The target is the B chain of Escherichia coli heat-labile enterotoxin IIB.

Target sequence: KDYPDNVMTAEMRKIAMAAVLSGMRVNMCASPASSPNVIWAIELEAEGSGSGASQFFKDNCNRTTASLVEGVELTKYISDINNNTDGMYVVSSTGGVWRISRA

Starting nanobody, numbered sequentially like the target: EVQLQASGGGLVQAGGSLRLSCAASGSIIRDYVMAWYRQSPGKERELVAKSIFGRTKYADSVKGRFTISNDAAKNTVDLQMNSLKPEDTAVYYCNAVNIDGPTSNDVYDPVWGQGTQVTVSS

In silico complex, binder last:
């Protein structure tokens, strides 16, 4: 469940659903090139840390053109009208929206 | 169709420790949000701890004293309770929510185990 899992959309969808259902926060690596931004990588944030993403996650995100987004509380996920064939949108408590591409 | 059985409750002195166990059967709990809740007389059921994918979340009132842990080999979720206080007296319930649910994020019925009584005396 290292960085390569970050581009496998099925695993990213599971992490997003777990976050919504558990109330745990996520760290994301998201492409700024699209609207909504496409998630390239996502992880559940560890409780008790002073901040944010693991160093491995930060380093790999910072080596790309993507943006690191830390400590996001996801409150909703939305399947497309084709019942998960076109991907998933996720929405944060502050109204931010990101997309996980279809698997 | 996961089935849950909580055990390990009992009477303990304040400052003591107790370990609750929630045994799951019918499904492997890897893709479930597992949780412990508790309910004291006259109060609403409240969250104690949650666990999924090796991550945990705790109620503020138990943080630092309670530890939730999964044992994949036994298919169990345990709650280690240390430094117990009289206000921890409650019926404790374990709970499971399948992250892959049957249909959508609108329908995620939790599965509840039977409760186990924890009584902490002064």
């Amino acid at each position: 469940k290292d960085y390569p899992d970050n581009v496998m959309t099925a695993e990213m969808r599971k992490i997003a659903m777990a976050a919504v259902l558990s109330g745990m926060r996520v760290n994301m690596c998201a492409s700024p090139a699209s609207s909504p931004n496409v998630i390239w990588a996502i992880e559940l944030e560890a409780e008790g840390s002073g901040s944010g993403a693991s160093q491995f996650f930060k380093d790999n995100c910072n080596r790309t053109t993507a943006s690191l987004v830390e400590g996001v509380e996801l409150t909703k996920y939305i399947s497309d009208i084709n019942n998960n064939t076109d991907g998933m949108y996720v929405v944060s408590s502050t109204g931010g929206v990101w997309r996980i591409s279809r698997a | 169709e996961v089935q849950l059985q909580a055990s390990g409750g009992g009477l303990v002195q304040a400052g003591g420790s107790l370990r609750l166990s929630c045994a799951a059967s019918g499904s492997i709990i890897r893709d479930y949000v597992m949780a412990w809740y508790r309910q004291s007389p006259g109060k609403e059921r409240e969250l104690v701890a949650k666990s999924i994918f090796g991550r945990t979340k705790y109620a503020d009132s138990v943080k630092g004293r309670f530890t939730i842990s999964n044992d994949a080999a036994k298919n169990t979720v345990d709650l280690q309770m240390n430094s117990l206080k009289p206000e921890d007296t409650a019926v404790y319930y374990c709970n499971a929510v399948n992250i892959d649910g049957p249909t959508s994020n609108d329908v995620y019925d939790p599965v509840w185990g039977q409760g186990t009584q924890v009584t902490v005396s002064s």

All structures and binding effects described here are computed, not measured.

## Mutant 1: R55F, D100N

Binder R55 in CDR2 lies against target M24, L44 and A46 and hydrogen-bonds to the L44 backbone; D100 in CDR3 grazes target K14 and M17. The predicted effect on binding is neutral, and the starting design remains the running best. F55 loses the hydrogen bond but keeps the packing and adds target E45, which may compensate, while binder F53 loses target L44. N100 stays peripheral.

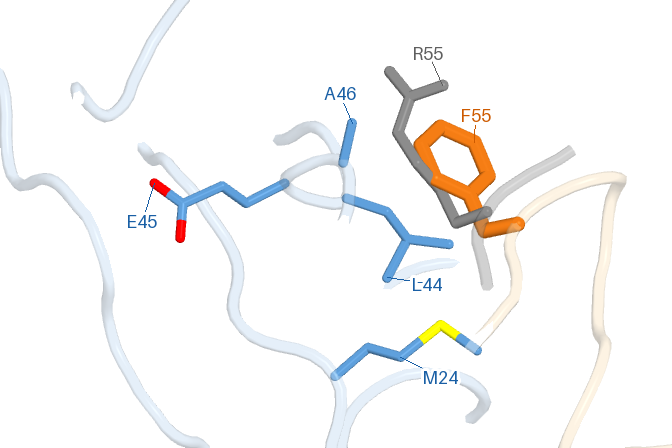
R55F beside target M24, L44, E45 and A46, with the old side chain gray, the new one orange and target residues blue. The close-ups each come from a single predicted structure, whose polar contacts are dashed; the discussion ignores those that don't recur across predictions.

## Mutant 2: D31R, Y108R

Binder D31 in CDR1 forms a salt bridge with target K14, and Y108 in CDR3 rests on target L21. The model suggests that the substitutions leave affinity far lower than before, and neither is kept. No reliable complex emerges. R31 would set a positive charge against a lysine, and R108 would put one beside a leucine; either could be responsible.

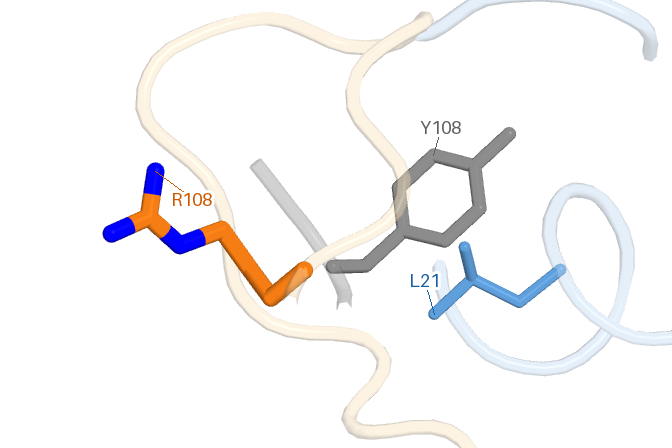
Y108R near target L21, with the mutant overlaid on the earlier pose.

## Mutant 3: K50I, T56R, D100W

In CDR2, K50 touches target S22 and hydrogen-bonds to its backbone, while T56 brushes target M24 and E47. Binder D100 lies at the edge of target K14 and M17. Predicted binding moves sharply downward, and the mutant is discarded. Its placement is uncertain. Isoleucine cannot replace the lysine's hydrogen bond, although the added bulk at the other positions may also matter.

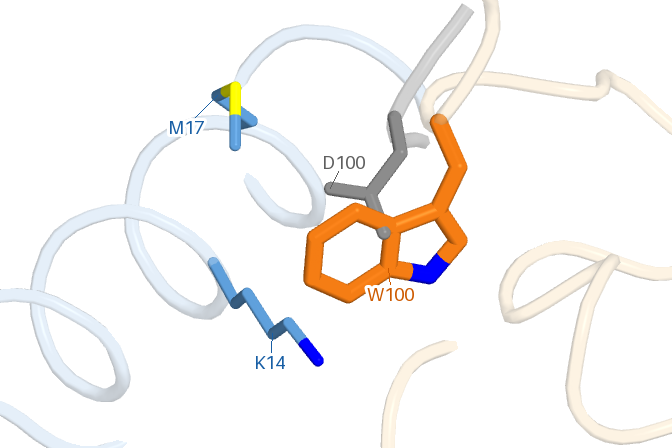
D100W near target K14 and M17, superposed on the earlier pose.

## Mutant 4: S51K, R55G, K57L

Within CDR2, S51 skims target M24, R55 covers target M24, L44 and A46, and K57 contacts target M24 and hydrogen-bonds to G23 and E47. The computed effect is strongly detrimental, so the starting design stands. The model cannot dock the mutant convincingly. Removing the side chain at 55 and the amine at 57 plausibly undermines this loop's hold.

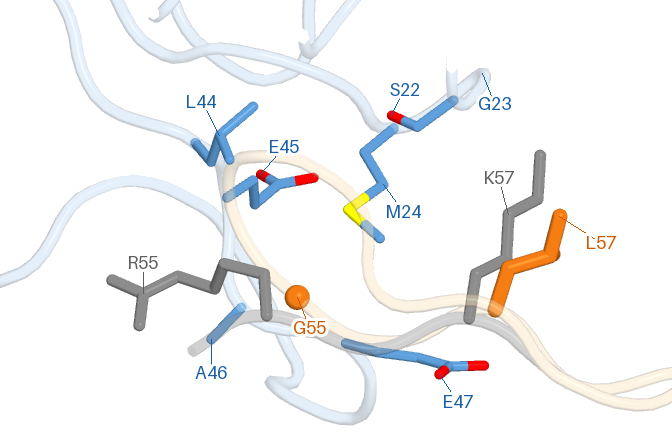
R55G and K57L overlaid on the earlier pose, near target S22–M24 and L44–E47.

## Mutant 5: F53Y, T103S

Binder F53 in CDR2 sits among target K14, I15, A18 and L44; T103 in CDR3 makes no persistent contact. The model suggests higher affinity than before, and this mutant becomes the running best. Y53 keeps target K14, A18 and L44 but not I15, and S103 lightly meets target S79. Tyrosine preserves the ring on a largely nonpolar patch, but these small contact changes do not explain the gain.

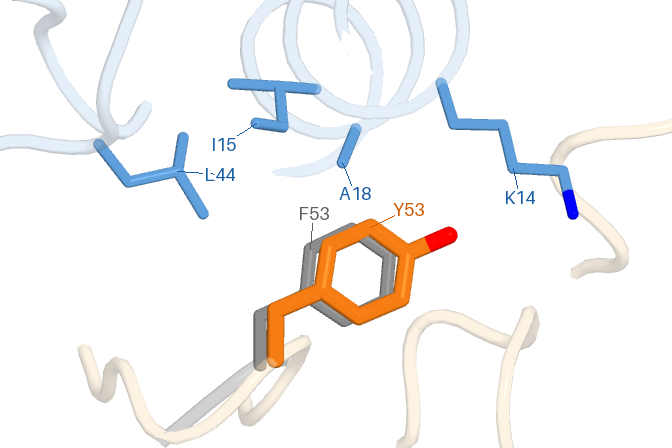
F53Y among target K14, I15, A18 and L44.

## Mutant 6: D31N, V33I, Y53L

In CDR1, D31 pairs with target K14 and V33 touches target S22. Binder Y53 spans target K14, A18 and L44. The predicted direction of binding is steeply downward, and the substitutions are dropped. No dependable binding mode is found. Losing both the salt bridge and the broad aromatic face is a likely cause.

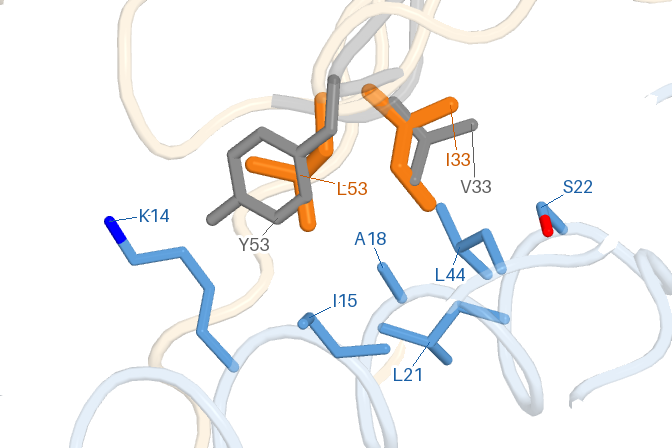
Y53L and V33I near target K14, I15, A18, L21, S22 and L44.

## Mutant 7: Y53E, K57L, S103Y

Binder Y53 lies against target K14, A18 and L44, K57 contacts target M24 and bonds to the G23 backbone, and S103 grazes target S79. The modelled effect is highly unfavorable, leaving mutant 5 in place. The complex is poorly defined. Burying a carboxylate against alanine and leucine would be costly, though E53 is not tested alone.

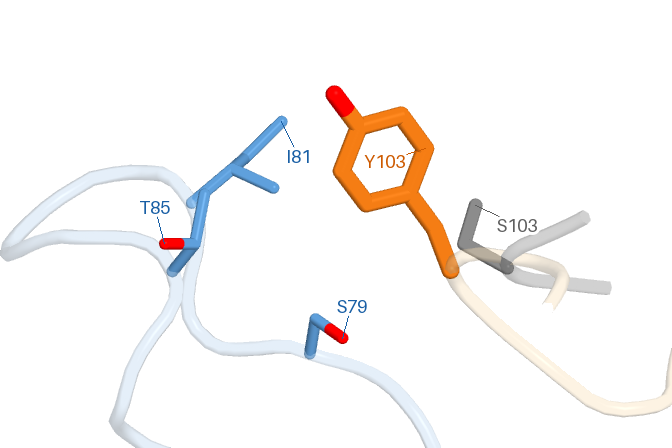
S103Y near target S79, I81 and T85.

## Mutant 8: N98F, D100N, Y108L

In CDR3, N98 and D100 lightly touch target L21 and K14, respectively. Binder Y108 rests on target L21 and hydrogen-bonds to target Y77. The model puts affinity lower than before, and nothing is carried forward. Neither F98 nor L108 engages the target consistently, N100 only brushes target M17, and binder I99 loses target L21. Reduced coverage of that leucine and loss of the tyrosine's hydrogen bond may account for the decline.

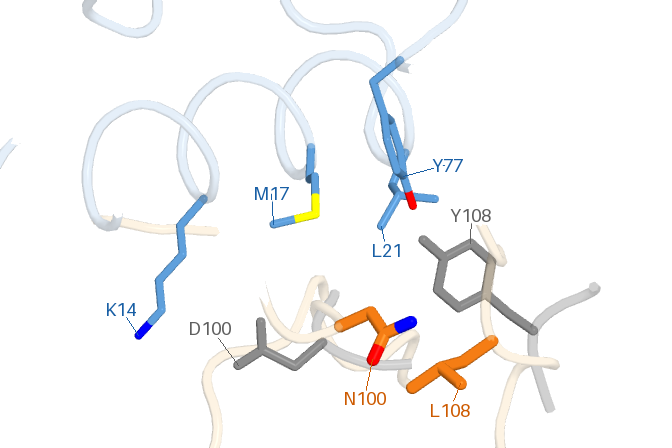
Y108L and D100N with target K14, M17, L21 and Y77.

## Mutant 9: N98G, D100Y

Binder N98 and D100 make only glancing contacts, with target L21 and K14, respectively. Predicted binding moves in neither direction, and mutant 5 is retained. G98 remains marginal, Y100 finds no stable partner, and binder I99 gains target M17. Both substituted positions appear to contribute little in this background.

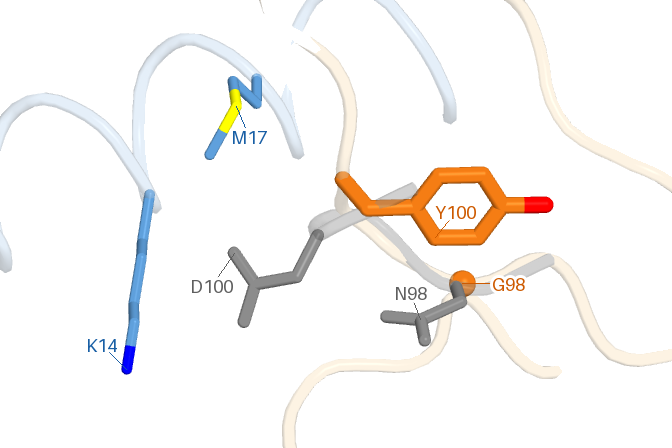
D100Y and N98G near target K14 and M17.

## Mutant 10: N98Y, S104D, V107S

In CDR3, N98 skims target L21, S104 skims target Y77, and V107 has no lasting contact. The predicted effect is strongly favorable, and this mutant becomes the running best.

D104 lies along target strand residues Y77, I78 and S79, hydrogen-bonding to both the backbone and side chain of S79. Binder N105 adds packing against target K76 and a backbone hydrogen bond to Y77, and binder D100 settles against target M17, while binder K57 loses target M24. Y98 and S107 only graze target L21. A carboxylate suits the serine's amide and hydroxyl donors, so anchoring to the strand is a plausible explanation, although no substitution is isolated.

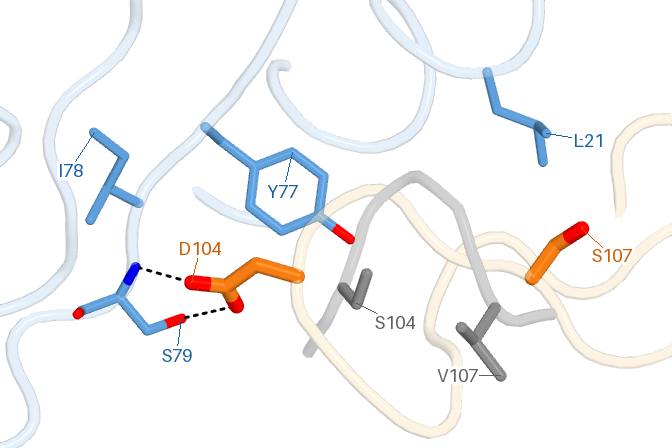
S104D and V107S with target L21, Y77, I78 and S79.

## Mutant 11: V33I, Y53D, Y58D

Binder V33 touches target L21 and S22, Y53 covers target K14, I15, A18 and L44, and Y58 in CDR2 makes a backbone hydrogen bond with target E47. The model suggests much lower affinity, and the mutant is set aside. It adopts no trustworthy orientation. D53 would bring charge to a mostly nonpolar patch, and D58 could repel the target glutamate.

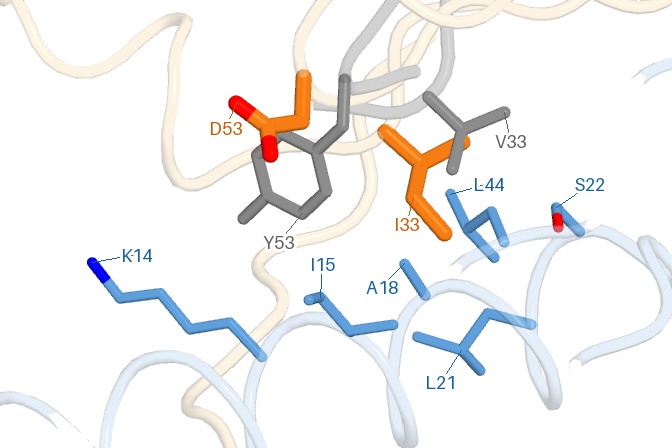
V33I and Y53D near target K14, I15, A18, L21, S22 and L44.

## Mutant 12: Y53F, D100E, D104F

Binder Y53 occupies the patch around target A18, D100 contacts target M17, and D104 grips target Y77–S79. Computed binding turns sharply downward, so mutant 10 stays. F53 and E100 preserve their predecessors' contacts. F104 merely brushes target Y77, S79 and I81, and binder N105 loses a backbone hydrogen bond to target Y77. This points to lost strand anchoring, although the reversion at 53 may contribute.

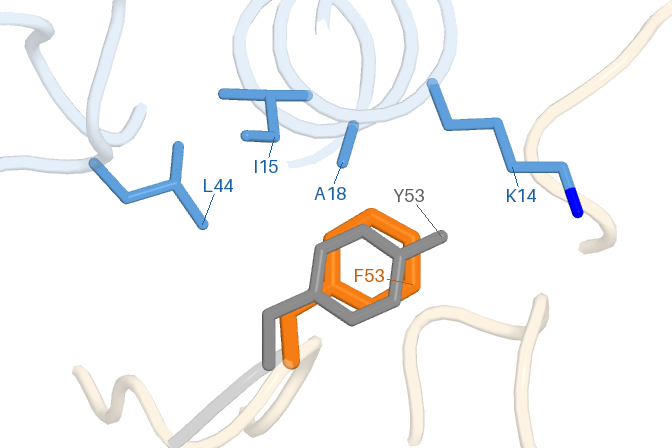
Y53F among target K14, I15, A18 and L44.

## Mutant 13: R30K, R55H

Binder R30 in CDR1 forms a salt bridge with target E11, close to the like-charged target K14. Binder R55 covers target M24, L44 and A46 and bonds to the L44 backbone. The predicted effect is severely detrimental, and neither substitution is adopted.

K30 loses the bridge but stays near target K14, and H55 retains only packing with target M24 and L44. Binder K50 shifts its hydrogen bond from target S22 to L21, and other nearby contacts rearrange. The shorter side chains seem unable to reproduce the arginines' polar contacts.

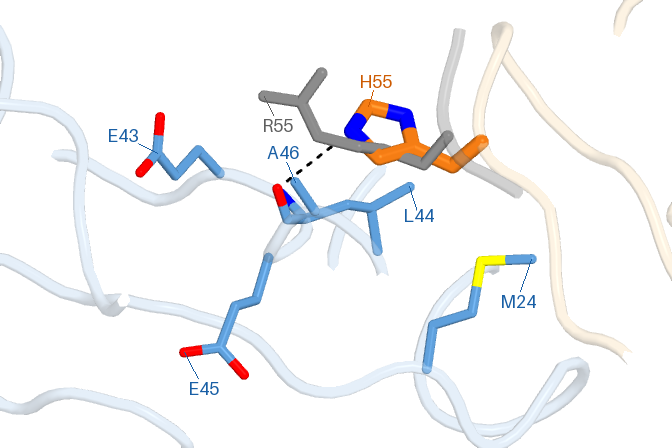
R55H beside target M24 and E43–A46.

## Mutant 14: R30S, V33I, D104S

Binder R30 pairs with target E11, V33 meets target L21 and S22, and D104 hydrogen-bonds to target S79. Modelled affinity is lower than before, and the running best is unchanged. S30 disengages, whereas I33 keeps the valine's contacts. S104 bonds to the target Y77 backbone instead of S79, binder N105 loses part of its hold on the strand, and binder V97 loses target L21. The missing salt bridge and altered strand contacts probably both contribute.

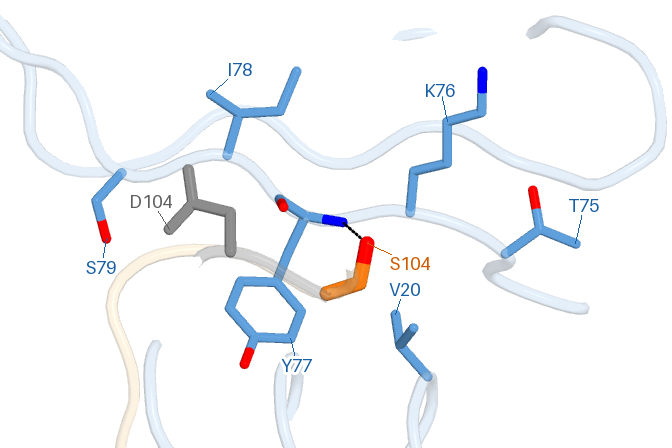
D104S beside target V20 and T75–S79.

## Mutant 15: R30K, Y98E

Binder R30 bridges to target E11 near K14, and Y98 grazes target L21. The predicted direction is downward, and the pair is not kept. K30 again loses the bridge while remaining near target K14, and E98 stays marginal. Binder V33 and D100 lose target L21 and M17, respectively, and binder I99 trades target K14 for M17. Positive charge alone seems insufficient at position 30, where arginine's reach may matter.

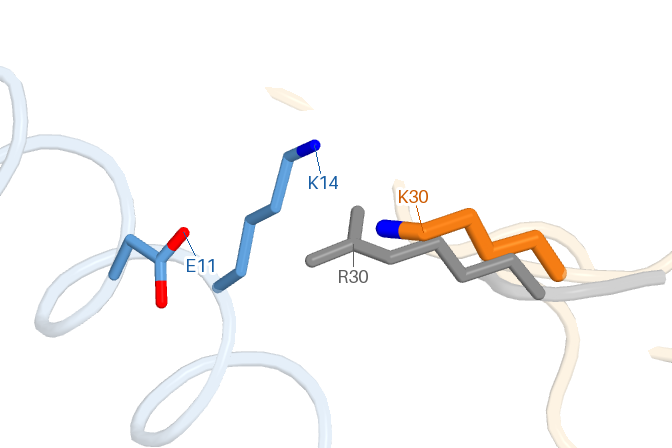
R30K with target E11 and K14.

## Mutant 16: V97Y, D104L

In CDR3, V97 rests against target L21 and D104 is bonded to target S79. The computed effect is very unfavorable, and mutant 10 is retained. The model finds no credible arrangement. Tyrosine may crowd a space that fits valine, and a leucine side chain cannot accept the aspartate's hydrogen bonds.

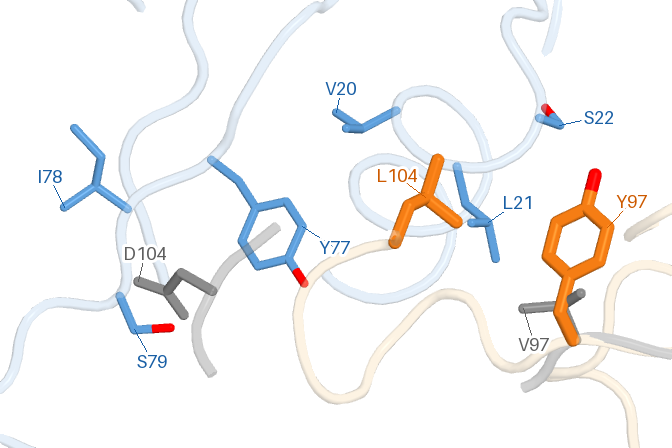
D104L and V97Y superposed on the earlier pose, near target V20–S22 and Y77–S79.

## Mutant 17: K57L, D104A, N105R

Binder K57 hydrogen-bonds to the target G23 backbone, while D104 and N105 together hold target K76–S79. The model suggests reduced affinity, and the mutant is dropped. L57 exchanges its hydrogen bond for packing against target M24. Binder Y108 regains target L21 as binder V33 loses it. Neither A104 nor R105 maintains contact, so release of the strand is the likely cost.

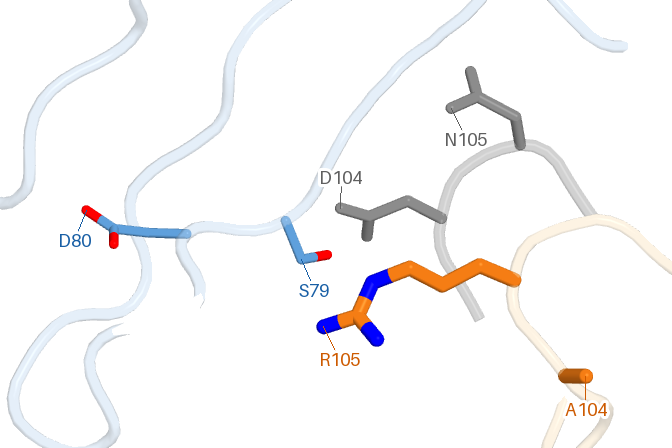
N105R and D104A near target S79 and D80, with the earlier binder overlaid on the new pose.

## Mutant 18: I29S, P102S, N105Y

Binder I29 in CDR1 and P102 in CDR3 have no regular target partners; N105 lies against target K76 and Y77 and hydrogen-bonds to the latter. Predicted binding moves downward, and none of these is carried forward. S29 remains free, S102 brushes target R13, and Y105 leaves the strand. Binder V33 also loses target L21 and S22. A compact polar residue seems to suit position 105, although removing the proline could also reshape the loop.

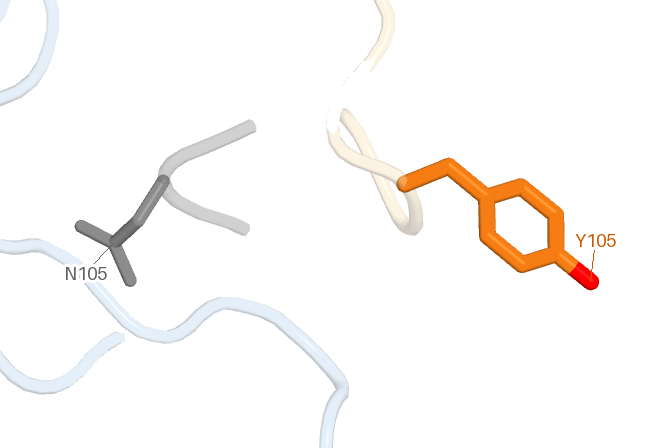
N105Y with the earlier binder overlaid on the new pose and no target residue near enough to draw.

## Mutant 19: I52A, Y53N, Y98G

In CDR2, I52 contacts target A18 and M24, and Y53 covers target K14, I15, A18 and L44. Binder Y98 skims target L21. The predicted effect is strongly detrimental, and the mutant is discarded. No well-defined complex is obtained. Shrinking both CDR2 side chains probably strips much of the nonpolar contact around target A18.

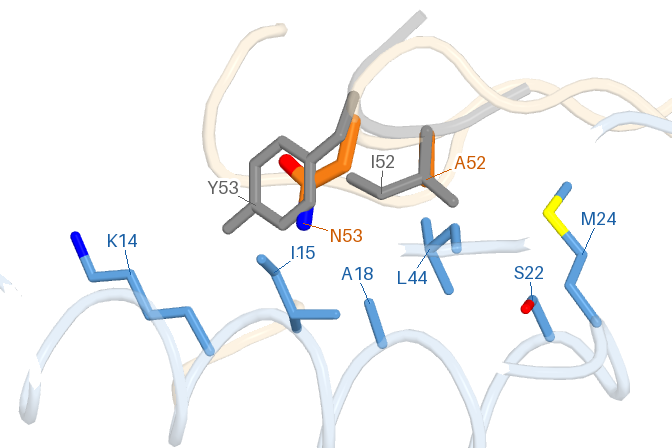
Y53N and I52A overlaid on the earlier pose, near target K14, I15, A18, S22, M24 and L44.

## Final design and target preferences

The overall best is mutant 10, which carries F53Y, N98Y, T103S, S104D and V107S. Its interface is modelled with confidence, and its predicted binding is far better than that of the starting design.

Final sequence: EVQLQASGGGLVQAGGSLRLSCAASGSIIRDYVMAWYRQSPGKERELVAKSIYGRTKYADSVKGRFTISNDAAKNTVDLQMNSLKPEDTAVYYCNAVYIDGPSDNDSYDPVWGQGTQVTVSS

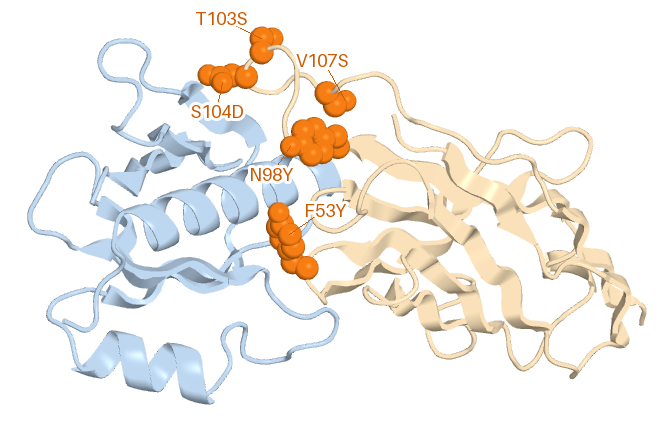
The final complex, with the target pale blue, the binder pale orange and side chains that differ from the start as orange spheres.

The predictions favor nonpolar coverage of the target helix around A18 and L21 and of neighboring M24 and L44. The binder supplies this through an aromatic ring at 53 and aliphatic residues at 33, 52, 97 and 99. Polar contacts surround this core: binder R30 and D31 pair with target E11 and K14, binder K50, R55 and K57 reach the target backbone at S22, L44 and G23, and binder Y58 and framework K63 engage target E47. Along the target strand K76–S79, the predictions favor short hydrogen-bonding side chains, namely binder D104 and N105.

Binder positions 98 and 100 appear more permissive, and phenylalanine at 55 is tolerated in the starting background. Changes to avoid include nonaromatic residues at 53, loss of the charge pairs at 30 and 31, glycine or histidine at 55, nonpolar residues at 104 and bulky ones at 105. Because every mutant combines substitutions, these preferences are inferences rather than isolated effects.